# Nanobody design against a Planctomycetota phosphoesterase

Target, a phosphoesterase from Planctomycetota: MLIGVMSDTHDNLPKIAAALQLFAGRGVAVILHAGDYVAPFALKLLLKTGIPLVGVLGNNDGERAGLKALCATLYDPPHRLHLGGRLVLLTHDPAGLPSQPEADLIVHGHTHSACIERGEPLVVNPGEAGGWLTGTCTVGVVDLDTMQAEIADLGPQETTPI

Starting nanobody, numbered sequentially along the chain: QVQLQESGGGLVQAGGSLRLSCAASAAIRGEDVFGWYRQAPGKERAAAAAALSDGETYAADSVKGRFTISRDNAKNTVYLQMNSLKPEDTAVYYCAAVPFPDLIFGYWGQGTQVTVSS

Computed backbone of the complex, before any changes:
């Protein structure tokens, strides 16, 4: 089972579209979103592709009621779920996690810095999809059968250069 | 390749109005998603308003009731009507478009400066 992992989309509609196109092209079965959507309109775009989404709220998600009204699978972090025979821990800020959390995979955001920490658990920060802070727009793809993870760059998605 | 060109920026007094235009080089479809974004000096670019493929619109809390997004498909143009302008609305305004449902690419314009004097 391939899953898409993303975080910190921060209302960037063009980069959300690029991420969704990448996930669809890879045959991603589920999207995990680690928070910071931020507005309900951006979440609406995420939901229109028909790929199931499970997410947590981030520190910039002030319109919590509006977000939860659009998507029943948005949770307060941390959130545990079972996907593809794996125990997945989804959170925004990893700083509150115990030193040895029970999970096969940890997905988080918050730092806007893409990182894969191989081991048990596998730890994936997909980076920021919105790219507003770092200038680099990224997502992750995880194969839950092999526990292999990849960071994918969204950078070449704009075709109207200055 | 789709090109977006913003226009209608300029200097305006506080309490005034401007209408920004975003002309597209290709036909605008009712299913396309559009956004207006702004970047004030020293701040991150942020969404001001959006028009979704289902016809629903969004405005950020800071501009709600003052800014209205609309489109004229005959002219391949998307508009941002900005009323009751404040000095804090001073920014470069960018148009973005996402062809939906194709989700092939998102497009940005070059930006237009809006300056609101006190």
């Amino acid at each position: 089972m391939l899953i898409g992992v993303m975080s910190d989309t921060h209302d960037n509609l063009p980069k959300i579209a690029a991420a969704l196109q990448l996930f669809a092209g890879r045959g991603v079965a589920v999207i995990l979103h680690a928070g910071d959507y931020v507005a309900p309109f951006a979440l609406k775009l995420l939901l229109k592709t028909g790929i199931p989404l499970v997410g947590v709220l981030g520190n910039n998600d002030g319109e919590r009621a509006g977000l939860k009204a659009l998507c029943a699978t948005l949770y307060d972090p941390p959130h545990r779920l079972h996907l593809g025979g794996r125990l997945v821990l989804l959170t925004h800020d990893p700083a509150g996690l115990p030193s040895q959390p029970e999970a096969d995979l940890i997905v988080h955001g918050h730092t806007h810095s893409a990182c894969i920490e191989r081991g048990e658990p596998l730890v994936v920060n997909p980076g920021e999809a919105g790219g507003w802070l770092t200038g680099t727009c990224t997502v992750g793809v995880v194969d839950l059968d092999t526990m292999q993870a990849e960071i994918a760059d969204l950078g070449p998605q704009e075709t109207t250069p200055i | 390749q789709v090109q977006l060109q913003e226009s209608g920026g300029g200097l305006v007094q506080a309490g005034g109005s401007l209408r920004l235009s975003c002309a597209a080089s290709a036909a605008i479809r009712g299913e396309d998603v559009f956004g207006w974004y702004r970047q004030a000096p020293g701040k991150e670019r942020a969404a001001a308003a959006a028009a979704l493929s289902d016809g629903e619109t969004y405005a950020a809390d800071s501009v709600k009731g003052r800014f209205t997004i609309s489109r004229d498909n005959a002219k391949n143009t998307v508009y941002l009507q900005m009323n009751s302008l404040k000095p804090e609305d001073t920014a470069v305004y960018y148009c973005a478009a996402v062809p939906f449902p194709d989700l092939i690419f998102g497009y940005w314009g070059q930006g237009t400066q809006v300056t609101v004097s006190s």

All structures and binding effects here come from computation, not experiment.

## The CDR2 loop

Step 1 makes L52I and E56D in the binder's CDR2. Neither old residue has reliable contacts, because the starting design cannot be placed confidently on the target. The pair is predicted to strengthen binding and becomes the running best. I52 lies against target F41, K44 and K48, hydrogen-bonding to K48 through backbone, while D56 forms a salt bridge with target K44. A branched hydrophobe beside a short acid plausibly suits this aromatic, lysine-rich patch.

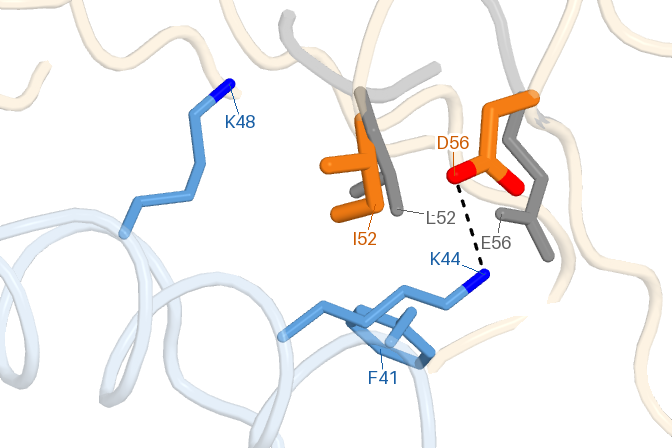
L52I and E56D near target F41, K44 and K48, with old side chains gray, new ones orange and target residues blue. The close-ups each come from a single predicted structure, whose polar contacts are dashed; only those that persist from model to model count as bonds in the text.

Step 2 combines Y58W in CDR2 with I104P in CDR3. Y58 rests on target A39 and F41, and I104 grazes target Q21. Predicted affinity increases greatly, and both edits are kept. W58 covers the same residues and P104 brushes target A17 and Q21, while binder E31 loses a backbone hydrogen bond to target K48. The larger ring may bury more surface and proline may stiffen the loop, but their shares cannot be separated.

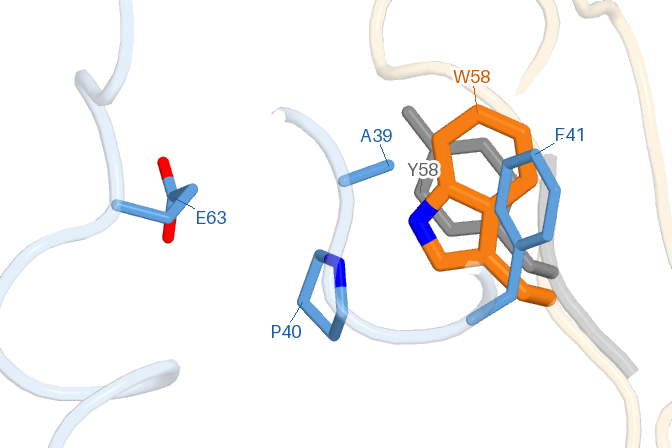
Y58W beside target A39, P40 and F41.

## CDR3 and the target's helices

Step 3 tries F105E and G106Y, where the old residues lightly touch target Q21 and P14, respectively. The design underperforms the running best badly in silico. E105 finds no stable partner. Y106 packs against target P14 and A18 and hydrogen-bonds to K15, but binder Y37 loses its packing on target L13, and I52 on K48. The bulk at 106 may shift the binder on the surface.

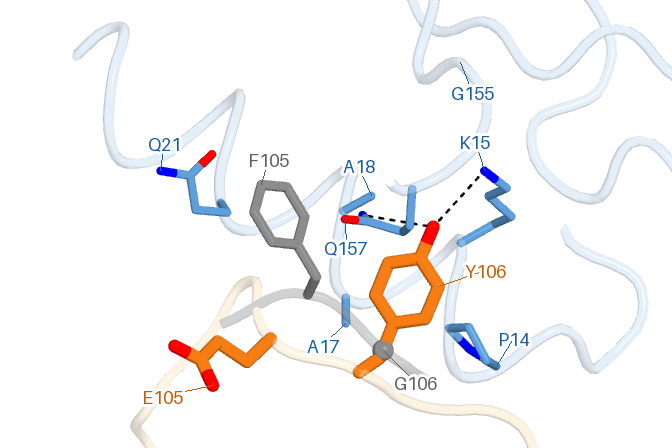
G106Y and F105E near target P14, K15, A18 and Q21.

Step 4 pairs S53R in CDR2 with Y107I. S53 skims target K48, and Y107 skims target P14. This version is predicted to bind far more weakly. R53 makes no lasting contact, and I107 still only grazes P14. Placing a positive charge near the target's lysines could be costly, as could losing the ring at 107.

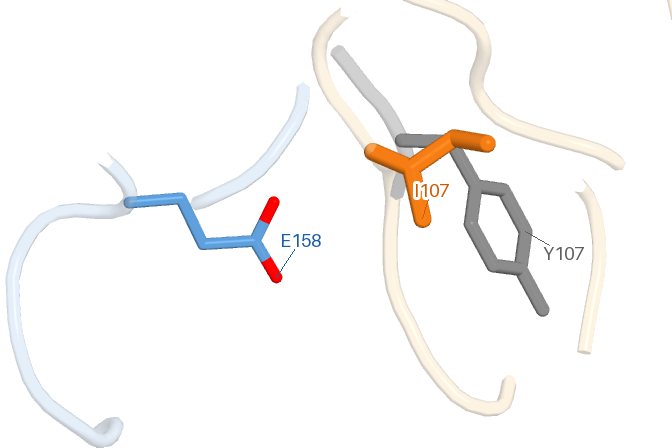
Y107I with target E158.

Step 5 brings in E31D in CDR1, along with F100M and L103G. E31 has a salt bridge to target K48, F100 lies against that lysine, and L103 brushes target L20, Q21 and T49. Predicted affinity is essentially unchanged, so the running best stays. D31 makes a backbone hydrogen bond to K48, M100 keeps the packing, and G103 loses touch. Small gains, such as binder V98 meeting target L45, may offset the losses.

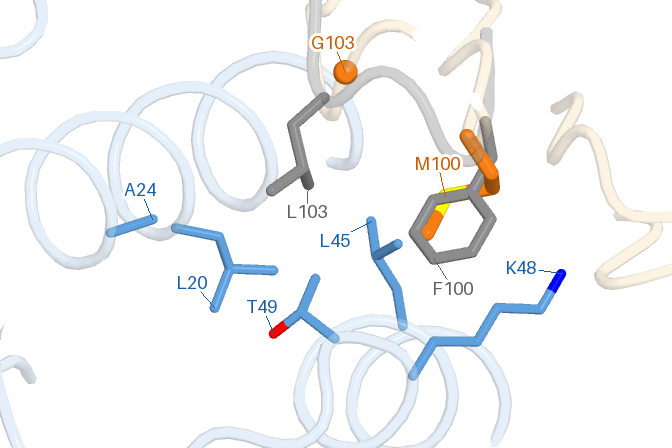
F100M and L103G near target L20, L45, K48 and T49.

Step 6 makes S53D, F100M and P101R. S53 grazes target K48, F100 leans on it, and P101 has no stable target contact. The trio outperforms the running best in silico and replaces it. M100 now reaches target L45 as well as K48, binder V98 also meets L45, and E31 trades its salt bridge to K48 for a backbone hydrogen bond. Neither D53 nor R101 holds a contact, though the acid may complement the lysines from a distance. F100M also appears in the neutral step 5, so it cannot simply take the credit.

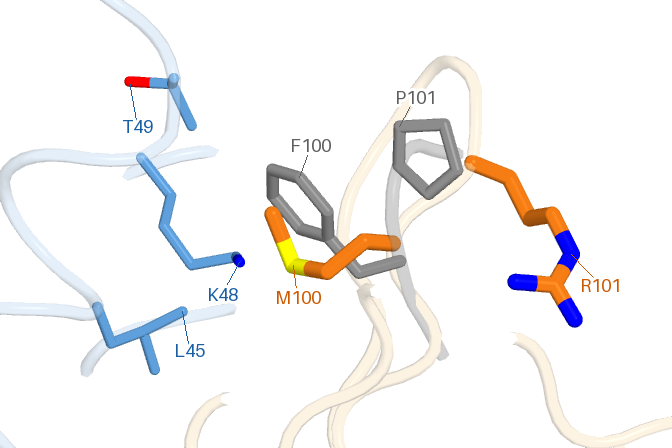
F100M and P101R near target L45, K48 and T49.

Step 7 tests G55D in CDR2 and F105Y. G55 has no steady partner on the target, while F105 sits against target Q21. Binding is predicted to stay about level, and neither edit is kept. Y105 preserves the packing and adds a hydrogen bond to Q21, and D55 remains unengaged. An exposed hydrogen bond may gain little over bonding to water.

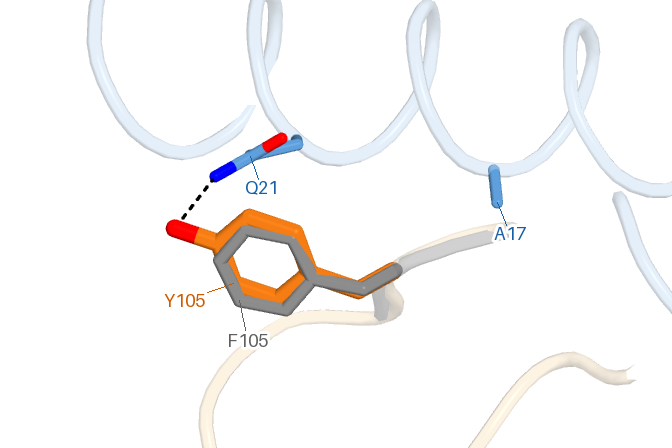
F105Y beside target A17 and Q21.

Step 8 introduces L103I and G106A. L103 rests on target Q21, and G106 lightly touches target P14 and A17. These edits are predicted to weaken binding sharply, and the binder can no longer be placed reliably. Even a methyl group may crowd position 106, or isoleucine's branching close to the backbone may strain the loop.

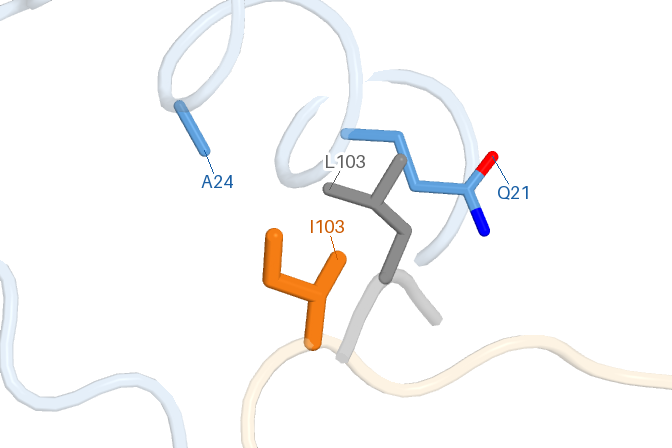
L103I near target Q21 and A24.

## The surface around target L13 and its neighbors

Step 9 makes G35V in CDR1, with V98I and G106S in CDR3. G35 grazes target L13, V98 nestles against target L13, A17 and L45, and G106 skims P14 and A17. Predicted affinity decreases steeply. V35 and I98 both press on L13 and S106 on P14, but position 98 loses A17 and L45, and binder V33 and Y37 lose their packing on L13. All three side chains grow, which probably overfills a close fit.

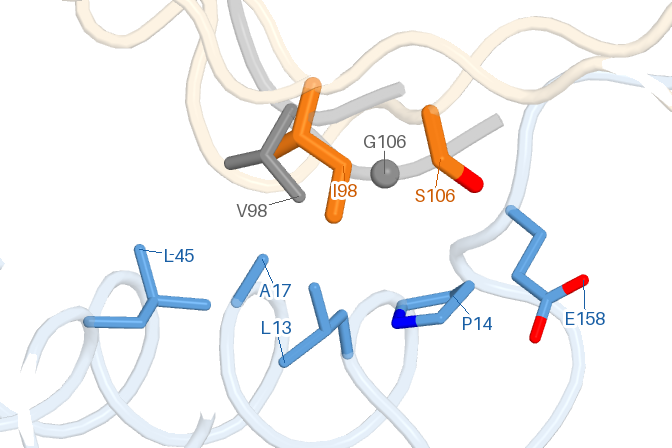
V98I and G106S near target L13, P14, A17 and L45.

Step 10 combines W58S, L103Y and P104H. W58 covers target A39 and F41, L103 lies on Q21, and P104 fits against A17, L20 and T49. The result underperforms the running best in silico. S58 only brushes target F41, and Y103 and H104 only brush Q21. Thinner nonpolar packing at both patches is the likely cause.

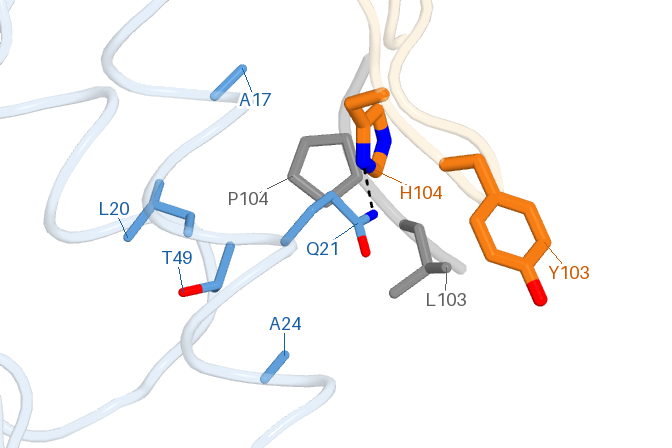
P104H and L103Y near target A17, L20, Q21 and T49.

Step 11 tries G35E and F105L, replacing a glycine that skims target L13 and a ring that rests on target Q21. The design is predicted to bind much more weakly, with no dependable placement. Glutamate would bring bulk and charge into a tight, nonpolar spot, though the missing ring at 105 may also matter.

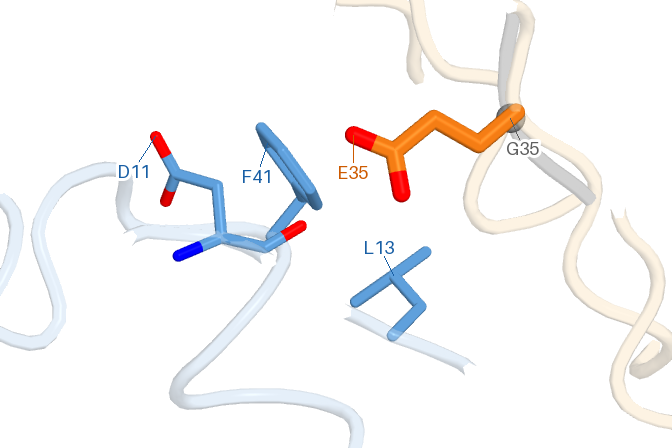
G35E near target D11, L13 and F41.

## The lysine patch and the rim at Q21

Step 12 makes D56W and, in CDR3, A96Y. D56 lies against target K44 and forms a salt bridge with it, while A96 packs against target P14. Predicted affinity decreases drastically, and the binder's position becomes uncertain. Tryptophan cannot supply the charge pair, and tyrosine probably needs more room than alanine occupies.

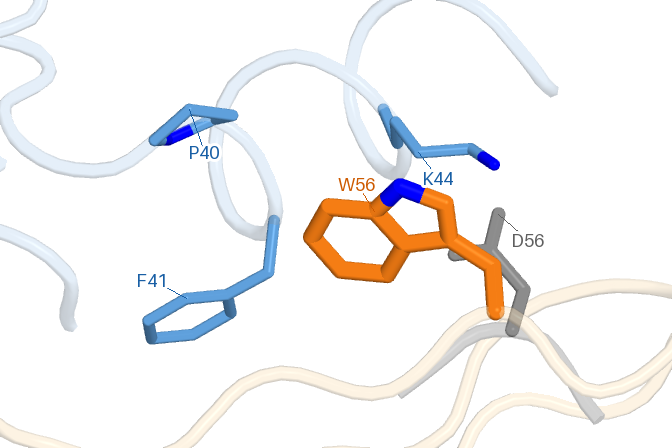
D56W near target P40, F41 and K44.

Step 13 pairs D56N with L103I, changing the acid that bridges to target K44 and the leucine on target Q21. The pair is predicted to weaken binding severely. N56 keeps a hydrogen bond to K44 but no salt bridge, and I103 still packs against Q21. The lost charge is a plausible cause, but L103I also features in the large drop of step 8 and may contribute.

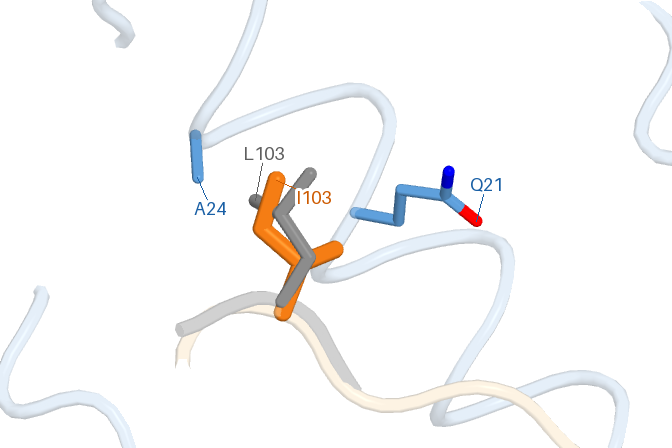
L103I beside target Q21 and A24.

Step 14 makes P99F and F105Y in CDR3. P99 has no stable target contact, and F105 lies on target Q21. The design is predicted to bind more tightly and becomes the running best. F99 is likewise unengaged, and Y105 stays on Q21. Elsewhere, binder D53 gains a salt bridge to target K48 and P104 a backbone hydrogen bond to Q21, while D56 and M100 give up some packing. Since F105Y brings no gain alongside G55D in step 7, replacing the proline may be what lets the loop settle differently.

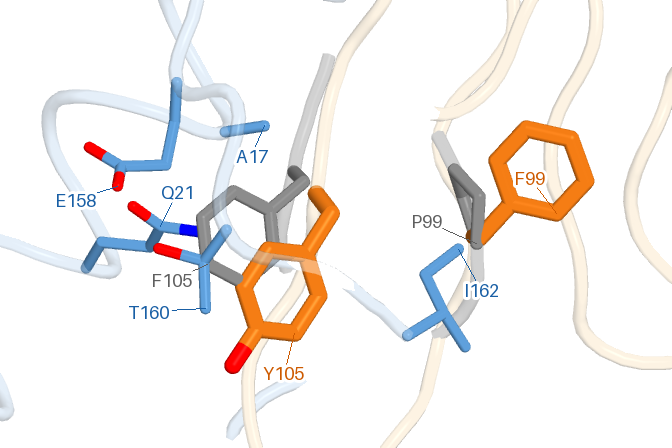
F105Y and P99F with target A17, Q21, E158, T160 and I162.

Step 15 tests I52Y and G106L. I52 sits against target F41 and K44, and G106 grazes target P14 and A17. In silico, this variant underperforms the running best by a wide margin and has no reliable placement. Either larger side chain could clash. Every replacement of G106 so far accompanies a large drop, though always with other edits.

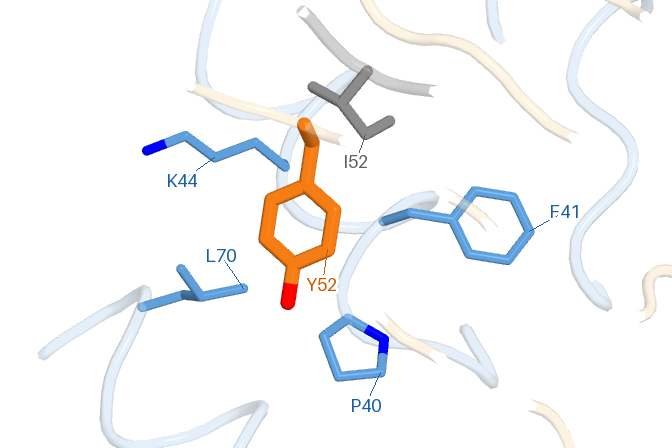
I52Y near target P40, F41, K44 and L70.

Step 16 tries L103Q and Y107F. L103 rests on target Q21, and Y107 skims target P14. Predicted affinity holds roughly steady, so the running best stands. Q103 and F107 keep the same contacts, suggesting that 103 tolerates a polar side chain and that the hydroxyl at 107 adds little.

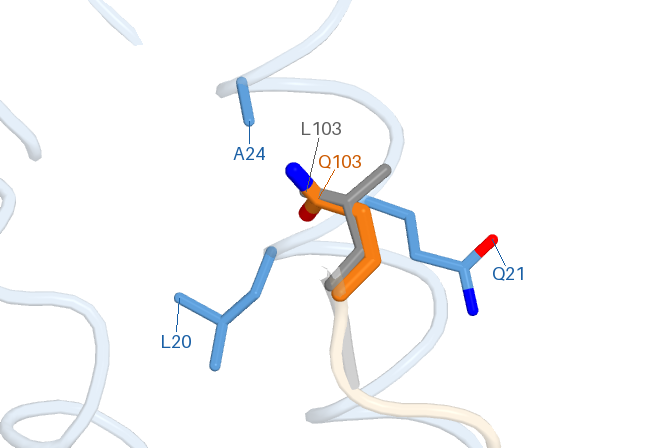
L103Q near target L20, Q21 and A24.

## The whole interface

The best design overall comes from step 14. It carries L52I, S53D, E56D, Y58W, P99F, F100M, P101R, I104P and F105Y, has a confidently modelled interface, and is predicted to bind far more tightly than the start.

Final nanobody: QVQLQESGGGLVQAGGSLRLSCAASAAIRGEDVFGWYRQAPGKERAAAAAAIDDGDTWAADSVKGRFTISRDNAKNTVYLQMNSLKPEDTAVYYCAAVFMRDLPYGYWGQGTQVTVSS

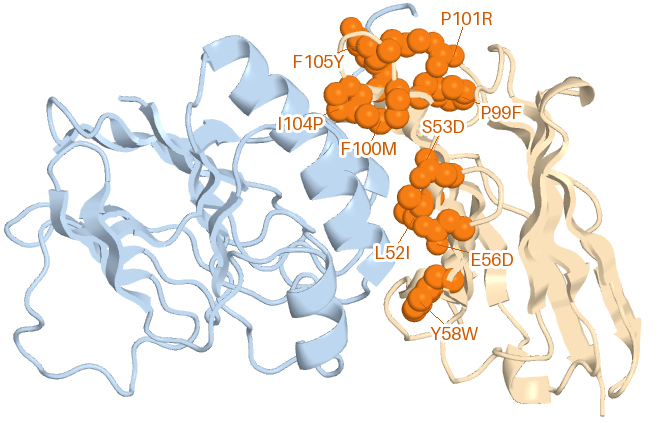
The final complex, with the target pale blue, the binder pale orange and side chains that differ from the start as orange spheres.

The predictions favor nonpolar cover for target F41, supplied by binder A47, A50, I52 and W58, with acids next to it: D56 pairs with target K44 and D53 with target K48. Binder M100 lies along K48, and E31 adds a backbone hydrogen bond to it.

Around target L13, P14 and A17, they favor a close fit, with small residues at binder V33, G35, A96, V98 and G106. Binder Y37 packs against L13 and hydrogen-bonds to the target backbone, while framework residues R45 and W108 meet target W132. At the rim, the preference is for proline at 104, against target A17, L20 and T49, and an aromatic ring at 105 on Q21.

Edits are never tested singly, so the cautions are inferences. The predictions argue against enlarging binder positions 35, 52, 96, 98 or 106, removing the charge at 56, placing arginine at 53 or isoleucine at 103, and giving up the rings at 58, 105 or 107.